Side-chain replacements in a nanobody designed against a heavy-metal-associated domain

The target is a heavy-metal-associated domain-containing protein from Micromonosporaceae.

Target sequence: MHEAVTYHLIVSGLSGVLDAVSVNDTLQGLPGVHHAHTSARTGRCVVDADPTTCDPQQLATALTIAGYPTEVEHP

Starting nanobody, numbered sequentially along the chain: QVQLVESGGGLVQPGGSLRLSCAASGITSRILNGGWYRQAPGKQRELVARSPSAGIIDYADSVKGRFTISRDNDKSTVYLQMNSLKPEDTAVYYCNIISLILPTITPEESWGQGTQVTVSS

Folding the sequences together gives this model.
């Protein structure tokens, strides 16, 4: 019925693969997030989510408070 | 909705150690950021240490090398290990926690009631 959407985030402060895994785990524990993938090299984070449940600004805010400065990437 | 219980304060001689604990209850999500502040009589409250759940821990210059903040996410508890205590460390110590409240994905800041630390010979 509804479709998942893809959000794009830019995450700063990643020191390596373990930080990228931590970002993914943090996001995947949130309501409406189906999958998250973060590149430790570039900081680009791709999130598959239910747009009726969560919005990309909420995700960026949660990561930033958790210690990973994050912005929503929109063209 | 989040309630914080601080413990571990008390009276100690100069050079001694104390370990403060701050246990959060009522949290249905994760602690995003935890910290300790202190306020001596007649002074403004000041940051002692702040630990986001990830990333860089921030310490006041006056406590670097003597105090260590840590977290136990499974117990929703933030700790402050205080070594080499000085009379100047005498203050009420307050826990500050920022939690993520689910399912709304909403940050909420909470403060403890304070625990007294007295360093006196």
């Amino acid at each position: 019925m509804h479709e998942a959407v893809t959000y794009h985030l830019i995450v700063s402060g990643l020191s390596g693969v373990l930080d990228a895994v931590s970002v993914n785990d943090t996001l995947q524990g949130l309501p409406g997030v189906h999958h998250a993938h973060t590149s430790a090299r570039t900081g680009r984070c791709v999130v598959d989510a239910d747009p009726t449940t969560c919005d990309p600004q909420q995700l960026a805010t949660a990561l930033t408070i958790a210690g990973y400065p994050t912005e929503v990437e929109h063209p | 909705q989040v309630q914080l219980v601080e413990s571990g304060g008390g009276l100690v001689q100069p050079g001694g150690s104390l370990r403060l604990s701050c246990a959060a209850s009522g949290i249905t999500s994760r602690i995003l950021n935890g910290g300790w502040y202190r306020q001596a009589p007649g002074k403004q409250r000041e940051l002692v240490a702040r630990s986001p759940s990830a990333g860089i821990i921030d310490y006041a210059d006056s406590v670097k090398g003597r105090f260590t903040i840590s977290r136990d996410n499974d117990k929703s508890t933030v700790y402050l290990q205080m070594n080499s205590l000085k009379p100047e460390d005498t203050a009420v110590y307050y826990c500050n926690i920022i939690s993520l409240i689910l399912p709304t994905i909403t940050p909420e800041e909470s403060w403890g009631q304070g625990t007294q630390v007295t360093v006196s010979s």

All structures are computer models, and every effect on binding is predicted from them rather than measured.

The first trial makes the replacements Ala54Gly, Leu100Met and Pro103Val in the nanobody. Ala54, in CDR2, forms a backbone hydrogen bond with target Ala66 and lies against Tyr68. In CDR3, Leu100 touches target Leu30 and Ala62, and Pro103 touches target Pro31. The combination is computed to be favorable and becomes the reference, the best design so far. Gly54 keeps only the hydrogen bond, Met100 only the Ala62 contact, and Val103 has no steady partner, so the contacts do not explain the gain.

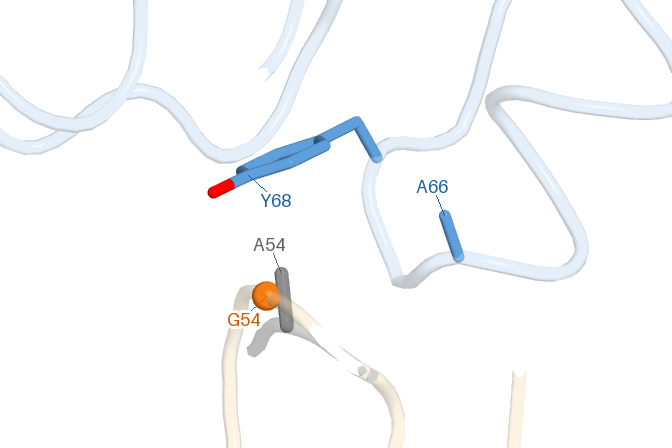
Ala54Gly beside target Ala66 and Tyr68, with the old side chain gray, the new one orange and target residues blue. The close-ups each come from a single predicted structure, whose polar contacts are dashed; the text follows the consensus of the predictions, so the two can differ.

Trial 2 combines Ser53Asn and Gly54Thr, neighbors in CDR2 that both hydrogen-bond to the backbone of target Ala66. The pair is predicted to weaken binding greatly, and the reference stands. No reliable complex emerges. A loop lying this close to the target may have difficulty accommodating a branched residue such as threonine.

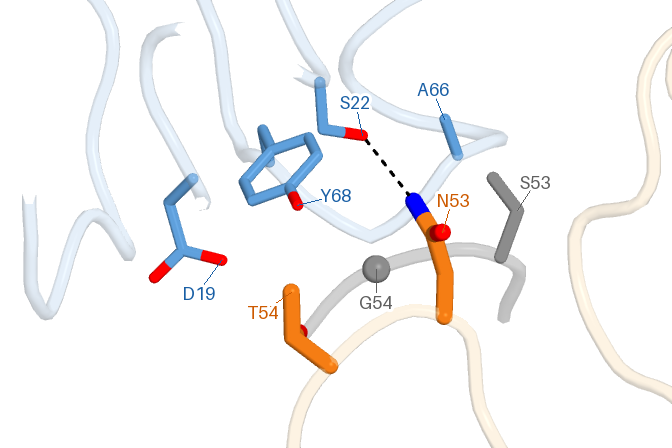
Gly54Thr and Ser53Asn with target Asp19, Ser22, Ala66 and Tyr68.

Trial 3 introduces Gly54Arg and Leu102Arg, at the backbone bond to target Ala66 and the CDR3 contact with target Pro31. These replacements are computed to be strongly unfavorable and are dropped. The model cannot place the nanobody with confidence. Long, charged side chains plausibly suit these largely nonpolar surfaces poorly, though either could be responsible.

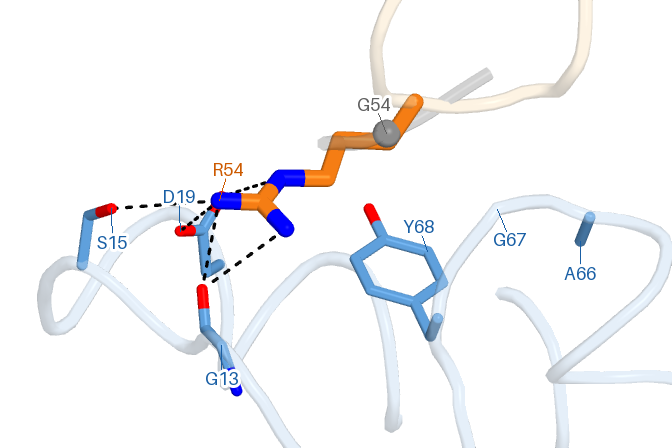
Gly54Arg with target Asp19, Ala66, Gly67 and Tyr68.

In trial 4, Met100Leu accompanies Ile105Tyr. Met100 rests on target Ala62, while Ile105 touches target Pro31, Cys54 and Gln58 and hydrogen-bonds to Gln58 through its backbone. Predicted binding strengthens greatly, making this the reference. Leu100 meets target Leu30. Tyr105 packs against target Pro31, Thr53, Cys54, Gln58 and Leu59 and hydrogen-bonds to the Pro31 backbone. Elsewhere, nanobody Arg30 gains a bond to the backbone of target Gly29, and nanobody Thr104 loses its bond to Gln58. Tyrosine probably suits this site by pairing a broad ring with a polar tip, although its effect is not isolated.

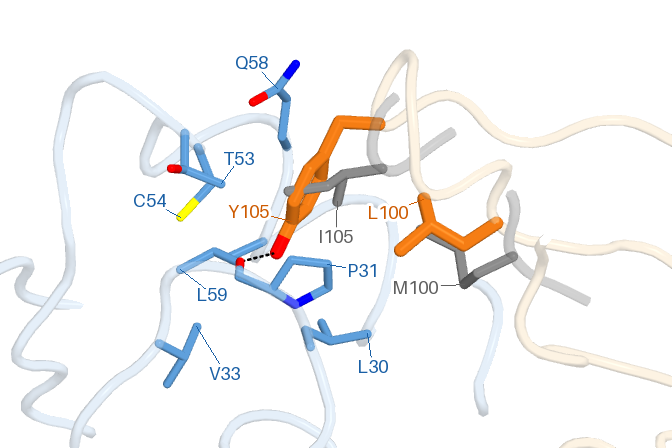
Ile105Tyr and Met100Leu with target Leu30, Pro31, Cys54, Gln58 and Leu59.

Trial 5 pairs Leu32Asn with Gly54Ala. Leu32, in CDR1, lies on target Ala62, Ile65 and Ala66, and Gly54 offers only its backbone bond to Ala66. The result is computed to be favorable, and both replacements are carried forward. Asn32 only grazes the target, but neighboring Ile31 now packs on target Leu30, Ile65 and Ala66, apparently taking over the nonpolar role. Ala54 keeps its bond, adds packing on Ala66 and gains a backbone hydrogen bond to target Tyr68.

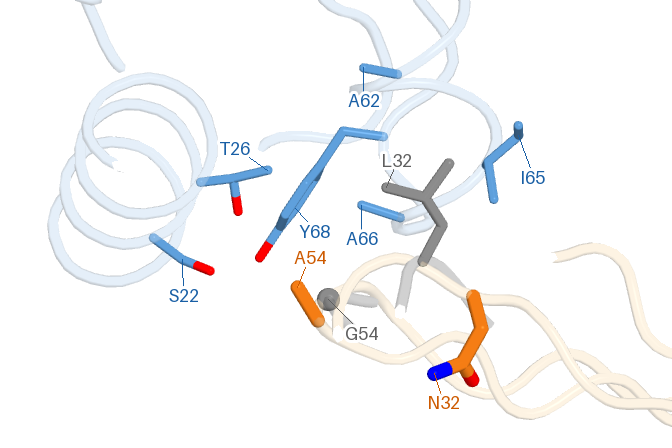
Gly54Ala and Leu32Asn with target Ala62, Ile65, Ala66 and Tyr68.

Trial 6 brings together Asn32Arg, Pro52Gly and Tyr105Arg. Asn32 brushes target Ile65 and Ala66, Pro52 sits on target Ala66 and Gly67, and Tyr105 occupies the site between target Pro31 and Leu59. The set is predicted to weaken binding sharply and is discarded. With no dependable model of the complex, one can only infer that losing the aromatic ring, or loosening CDR2 with glycine, is costly.

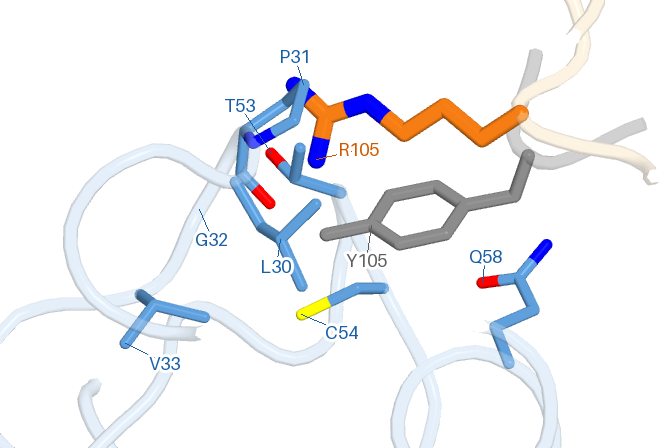
Tyr105Arg, overlaid on the reference pose, with target Leu30, Pro31, Cys54 and Gln58.

Trial 7 makes Gly55Ile, Tyr105Asn and Pro107Val. Gly55 forms a backbone bond with target Ala66, Tyr105 packs and hydrogen-bonds at target Pro31, and Pro107 touches target Ile65. The computed effect is strongly unfavorable, leaving the reference in place and the binding geometry unresolved. Asparagine cannot cover the surface that tyrosine does, and isoleucine may resist a backbone shape open to glycine.

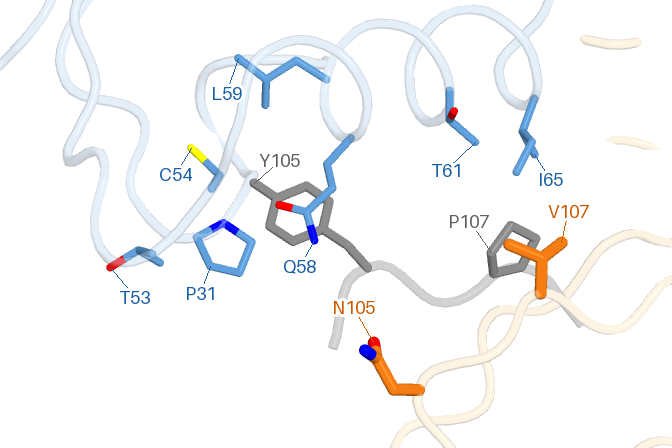
Tyr105Asn and Pro107Val, overlaid on the reference pose, with target Pro31, Gln58, Leu59 and Ile65.

Trial 8 consists of Pro52Thr, Ala54Gly and Leu100Ile. Pro52 contacts target Ala66 and Gly67, Ala54 bonds to Ala66 and Tyr68, and Leu100 now lies on target Ala62 and Ile65. Binding is predicted to weaken greatly, so none is kept. Most contacts survive, and Thr52 even adds a bond to the Ala66 backbone. However, Gly54 no longer packs on Ala66, nanobody Arg30 leaves target Gly29, and nanobody Asn33 stops packing on Ile65. Since Gly54 was tolerated earlier, these small losses hardly account for so large an effect.

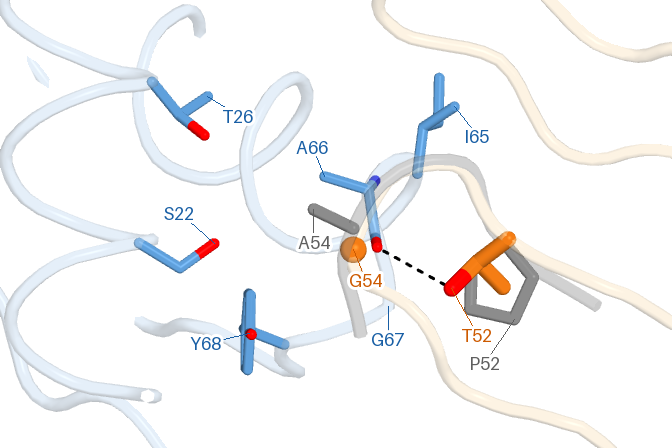
Ala54Gly and Pro52Thr with target Ile65, Ala66, Gly67 and Tyr68.

Trial 9 applies Leu100Gln and Tyr105Asn to CDR3, where Leu100 covers target Ala62 and Ile65, and Tyr105 covers target Leu30, Pro31, Cys54, Gln58 and Leu59. This pair is computed to be highly unfavorable and is set aside. No trustworthy pose is found. Amides shed water at a cost, and these mostly hydrophobic patches probably offer little in return.

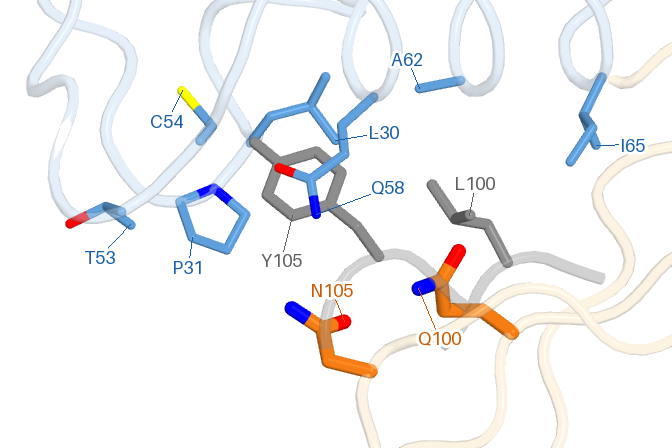
Tyr105Asn and Leu100Gln, overlaid on the reference pose, with target Leu30, Pro31, Ala62 and Ile65.

Trial 10 joins Gly55Ala to Thr104Arg. Gly55 bonds to the backbone of target Ala66, whereas Thr104 scarcely reaches target Gln58. Predicted binding weakens markedly, and the reference is retained. The nanobody's placement becomes uncertain. As in trial 7, the loop may need glycine at position 55, though the arginine could also be the cause.

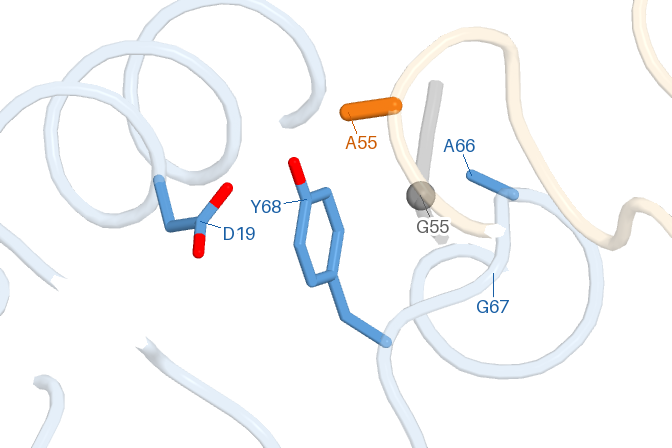
Gly55Ala, overlaid on the reference pose, with target Asp19, Ala66, Gly67 and Tyr68.

Trial 11 comprises Asn32Phe, Ser53Ala and Ala54Lys. Asn32 lightly touches target Ile65 and Ala66, Ser53 now just skims Ala66, and Ala54 bonds to Ala66 and target Tyr68. Together they are computed to be strongly unfavorable and are not adopted. Phe32 finds little to touch, Ala53 packs and bonds at Ala66, and Lys54 keeps the Ala66 bond but exchanges the Tyr68 bond for packing. In CDR1, Arg30 loses target Gly29 and Asn33 loses its bond to the Ile65 backbone, suggesting that the added bulk displaces this loop.

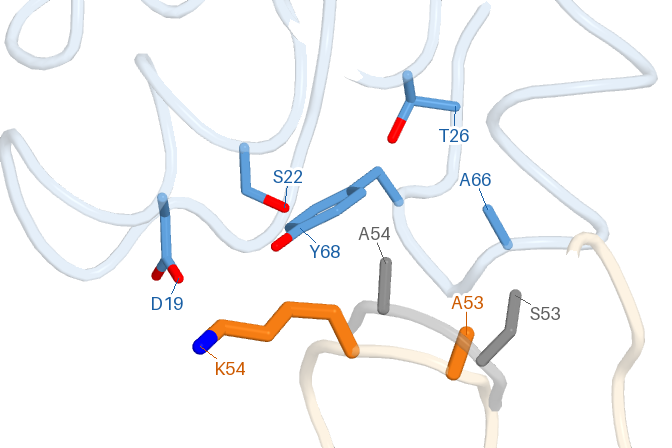
Ala54Lys and Ser53Ala with target Asp19, Ser22, Ala66 and Tyr68.

Trial 12 removes side chains through Ser53Gly and Leu100Gly. Ser53 has only a marginal contact with target Ala66, while Leu100 packs on target Ala62 and Ile65. The change is predicted to weaken binding greatly and is rejected. No convincing complex forms in the model. Glycine would leave the nonpolar face of the target helix uncovered and could make both loops more mobile.

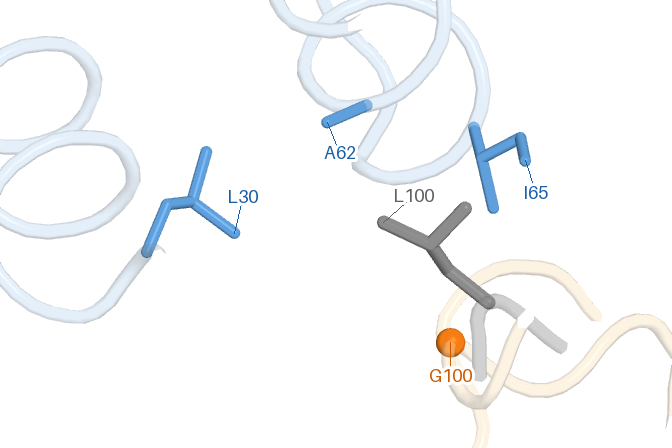
Leu100Gly, overlaid on the reference pose, with target Leu30, Ala62 and Ile65.

Trial 13 combines Ile31Val, Ile56Phe and Val103Pro. Ile31 lies on target Thr26, Leu30, Ile65 and Ala66; Ile56 grazes target Gly13, Ser15 and Gly67; and Val103 has no lasting contact. This set is computed to be favorable and becomes the reference. Phe56 spreads over target Gly13, Leu14, Asp19, Tyr68 and Pro69 and forms a backbone bond with Gly67. Val31 settles on target Ala62, Ile65 and Ala66, Pro103 regains target Pro31, and nanobody Leu102 reaches target Leu30, while nanobody Arg30 stops packing on Gly29. The ring's coverage of a little-used surface is a likely contributor.

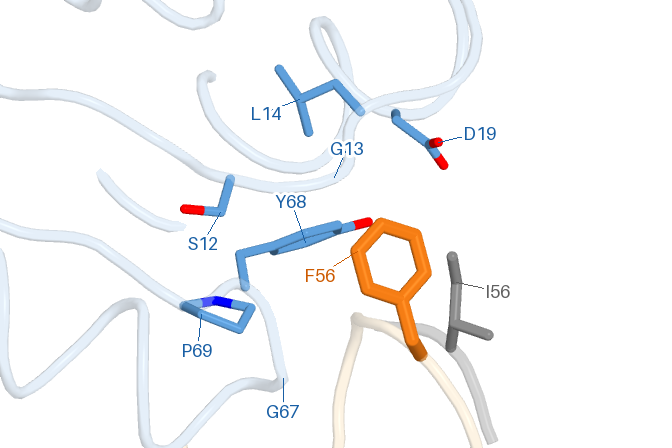
Ile56Phe with target Gly13, Leu14, Asp19, Gly67, Tyr68 and Pro69.

Trial 14 makes Val31Leu, Ala54Asn and Tyr105Gly. Val31 touches target Ala62, Ile65 and Ala66, Ala54 bonds to Ala66, and Tyr105 fills the site beside target Pro31. A large weakening of binding is predicted, and the reference holds. The pose cannot be established, as with every other removal of Tyr105. That pattern points to the tyrosine, although it is never replaced alone.

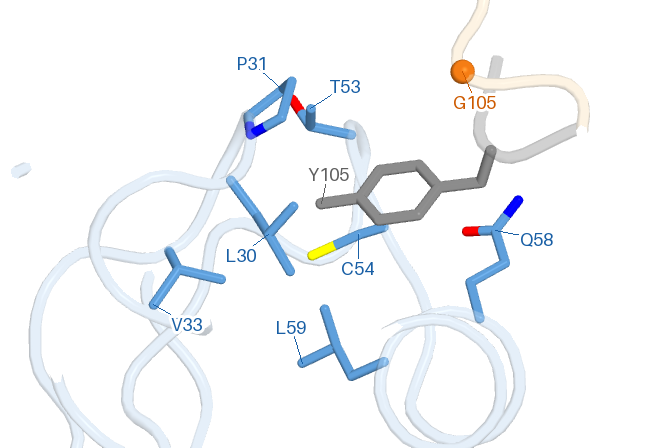
Tyr105Gly, overlaid on the reference pose, with target Pro31, Cys54, Gln58 and Leu59.

Trial 15 pairs Ser53Met with Phe56Gln. Ser53 brushes target Ala66, and Phe56 spans the target loops around Gly13 and Tyr68. The pair is computed to be unfavorable and is not retained. Met53 packs on Ala66 and nanobody Ala54 gains Tyr68, but Gln56 makes only glancing contact with target Gly67. Nanobody Pro52 and Gly55 also lose their packing and bond, respectively, at Ala66. A flexible, polar side chain seems a poor substitute for the flat ring.

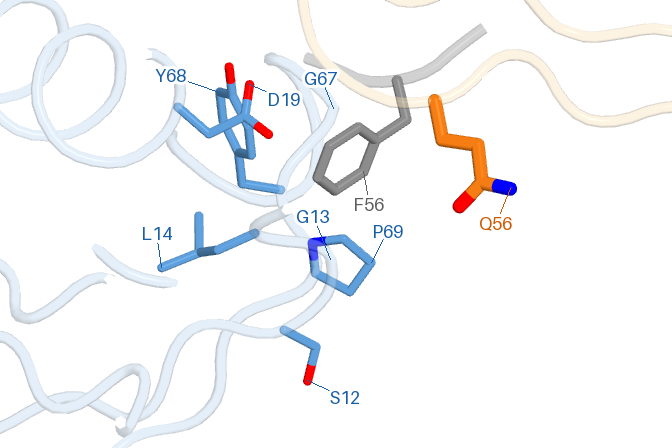
Phe56Gln with target Gly13, Leu14, Gly67, Tyr68 and Pro69.

Trial 16 introduces Asn33Ile, Ala54Asn and Phe56Trp. Asn33 packs on target Ile65 and bonds to its backbone, Ala54 bonds to target Ala66, and Phe56 covers the patch from target Leu14 to Pro69. The replacements are predicted to weaken binding greatly and are dropped. Ile33 keeps the packing but has no polar group for the bond. Asn54 retains its bond and touches target Tyr68, while nanobody Gly55 loses its Ala66 bond. Trp56 still bonds to target Gly67 but packs only on Gly13, suggesting that the larger ring fits less well.

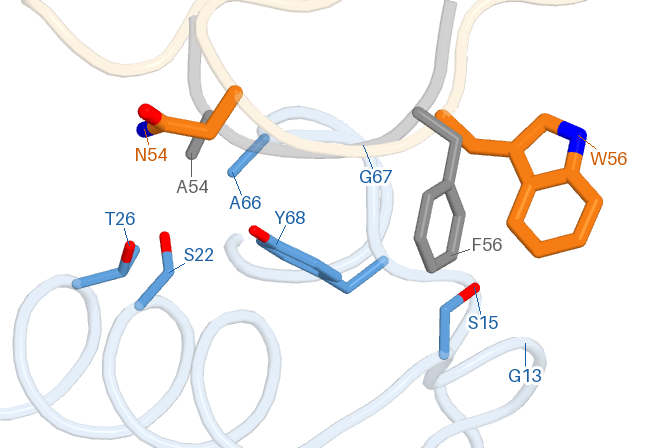
Phe56Trp and Ala54Asn with target Gly13, Ala66, Gly67 and Tyr68.

The best design overall is that of trial 13, which is predicted to bind far more strongly than the start, with a confidently modelled interface. It carries Ile31Val, Leu32Asn, Ile56Phe and Ile105Tyr, positions 54, 100 and 103 having returned to their original residues.

Final nanobody: QVQLVESGGGLVQPGGSLRLSCAASGITSRVNNGGWYRQAPGKQRELVARSPSAGFIDYADSVKGRFTISRDNDKSTVYLQMNSLKPEDTAVYYCNIISLILPTYTPEESWGQGTQVTVSS

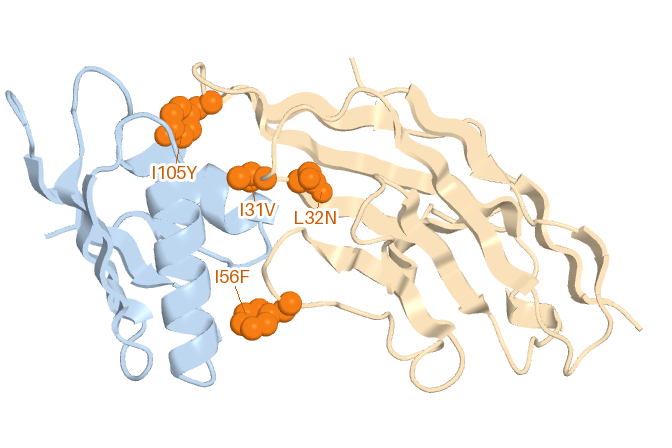
The final complex, with the target pale blue, the nanobody pale orange and the side chains that differ from the start as orange spheres.

The predictions favor aromatic residues on either side of a nonpolar center. Tyr105 packs and hydrogen-bonds at target Pro31, supported by nanobody Leu102 and Pro103, while Phe56 covers the surface around target Leu14, Tyr68 and Pro69. Between them, the target helix bearing Ala62, Ile65 and Ala66 is met by aliphatic residues, namely Val31, Ile98, Leu100 and Pro107. The end of that helix takes hydrogen bonds to its backbone, from Asn33 and from a compact CDR2 containing Pro52, a small residue at 54 and Gly55.

The predictions disfavor designs that enlarge position 54 beyond alanine, replace Gly55 or Tyr105, put glutamine or glycine at 100, put glutamine or tryptophan at 56, or introduce arginine or lysine at the interface. Because every trial changes several residues, these preferences are inferred from combinations.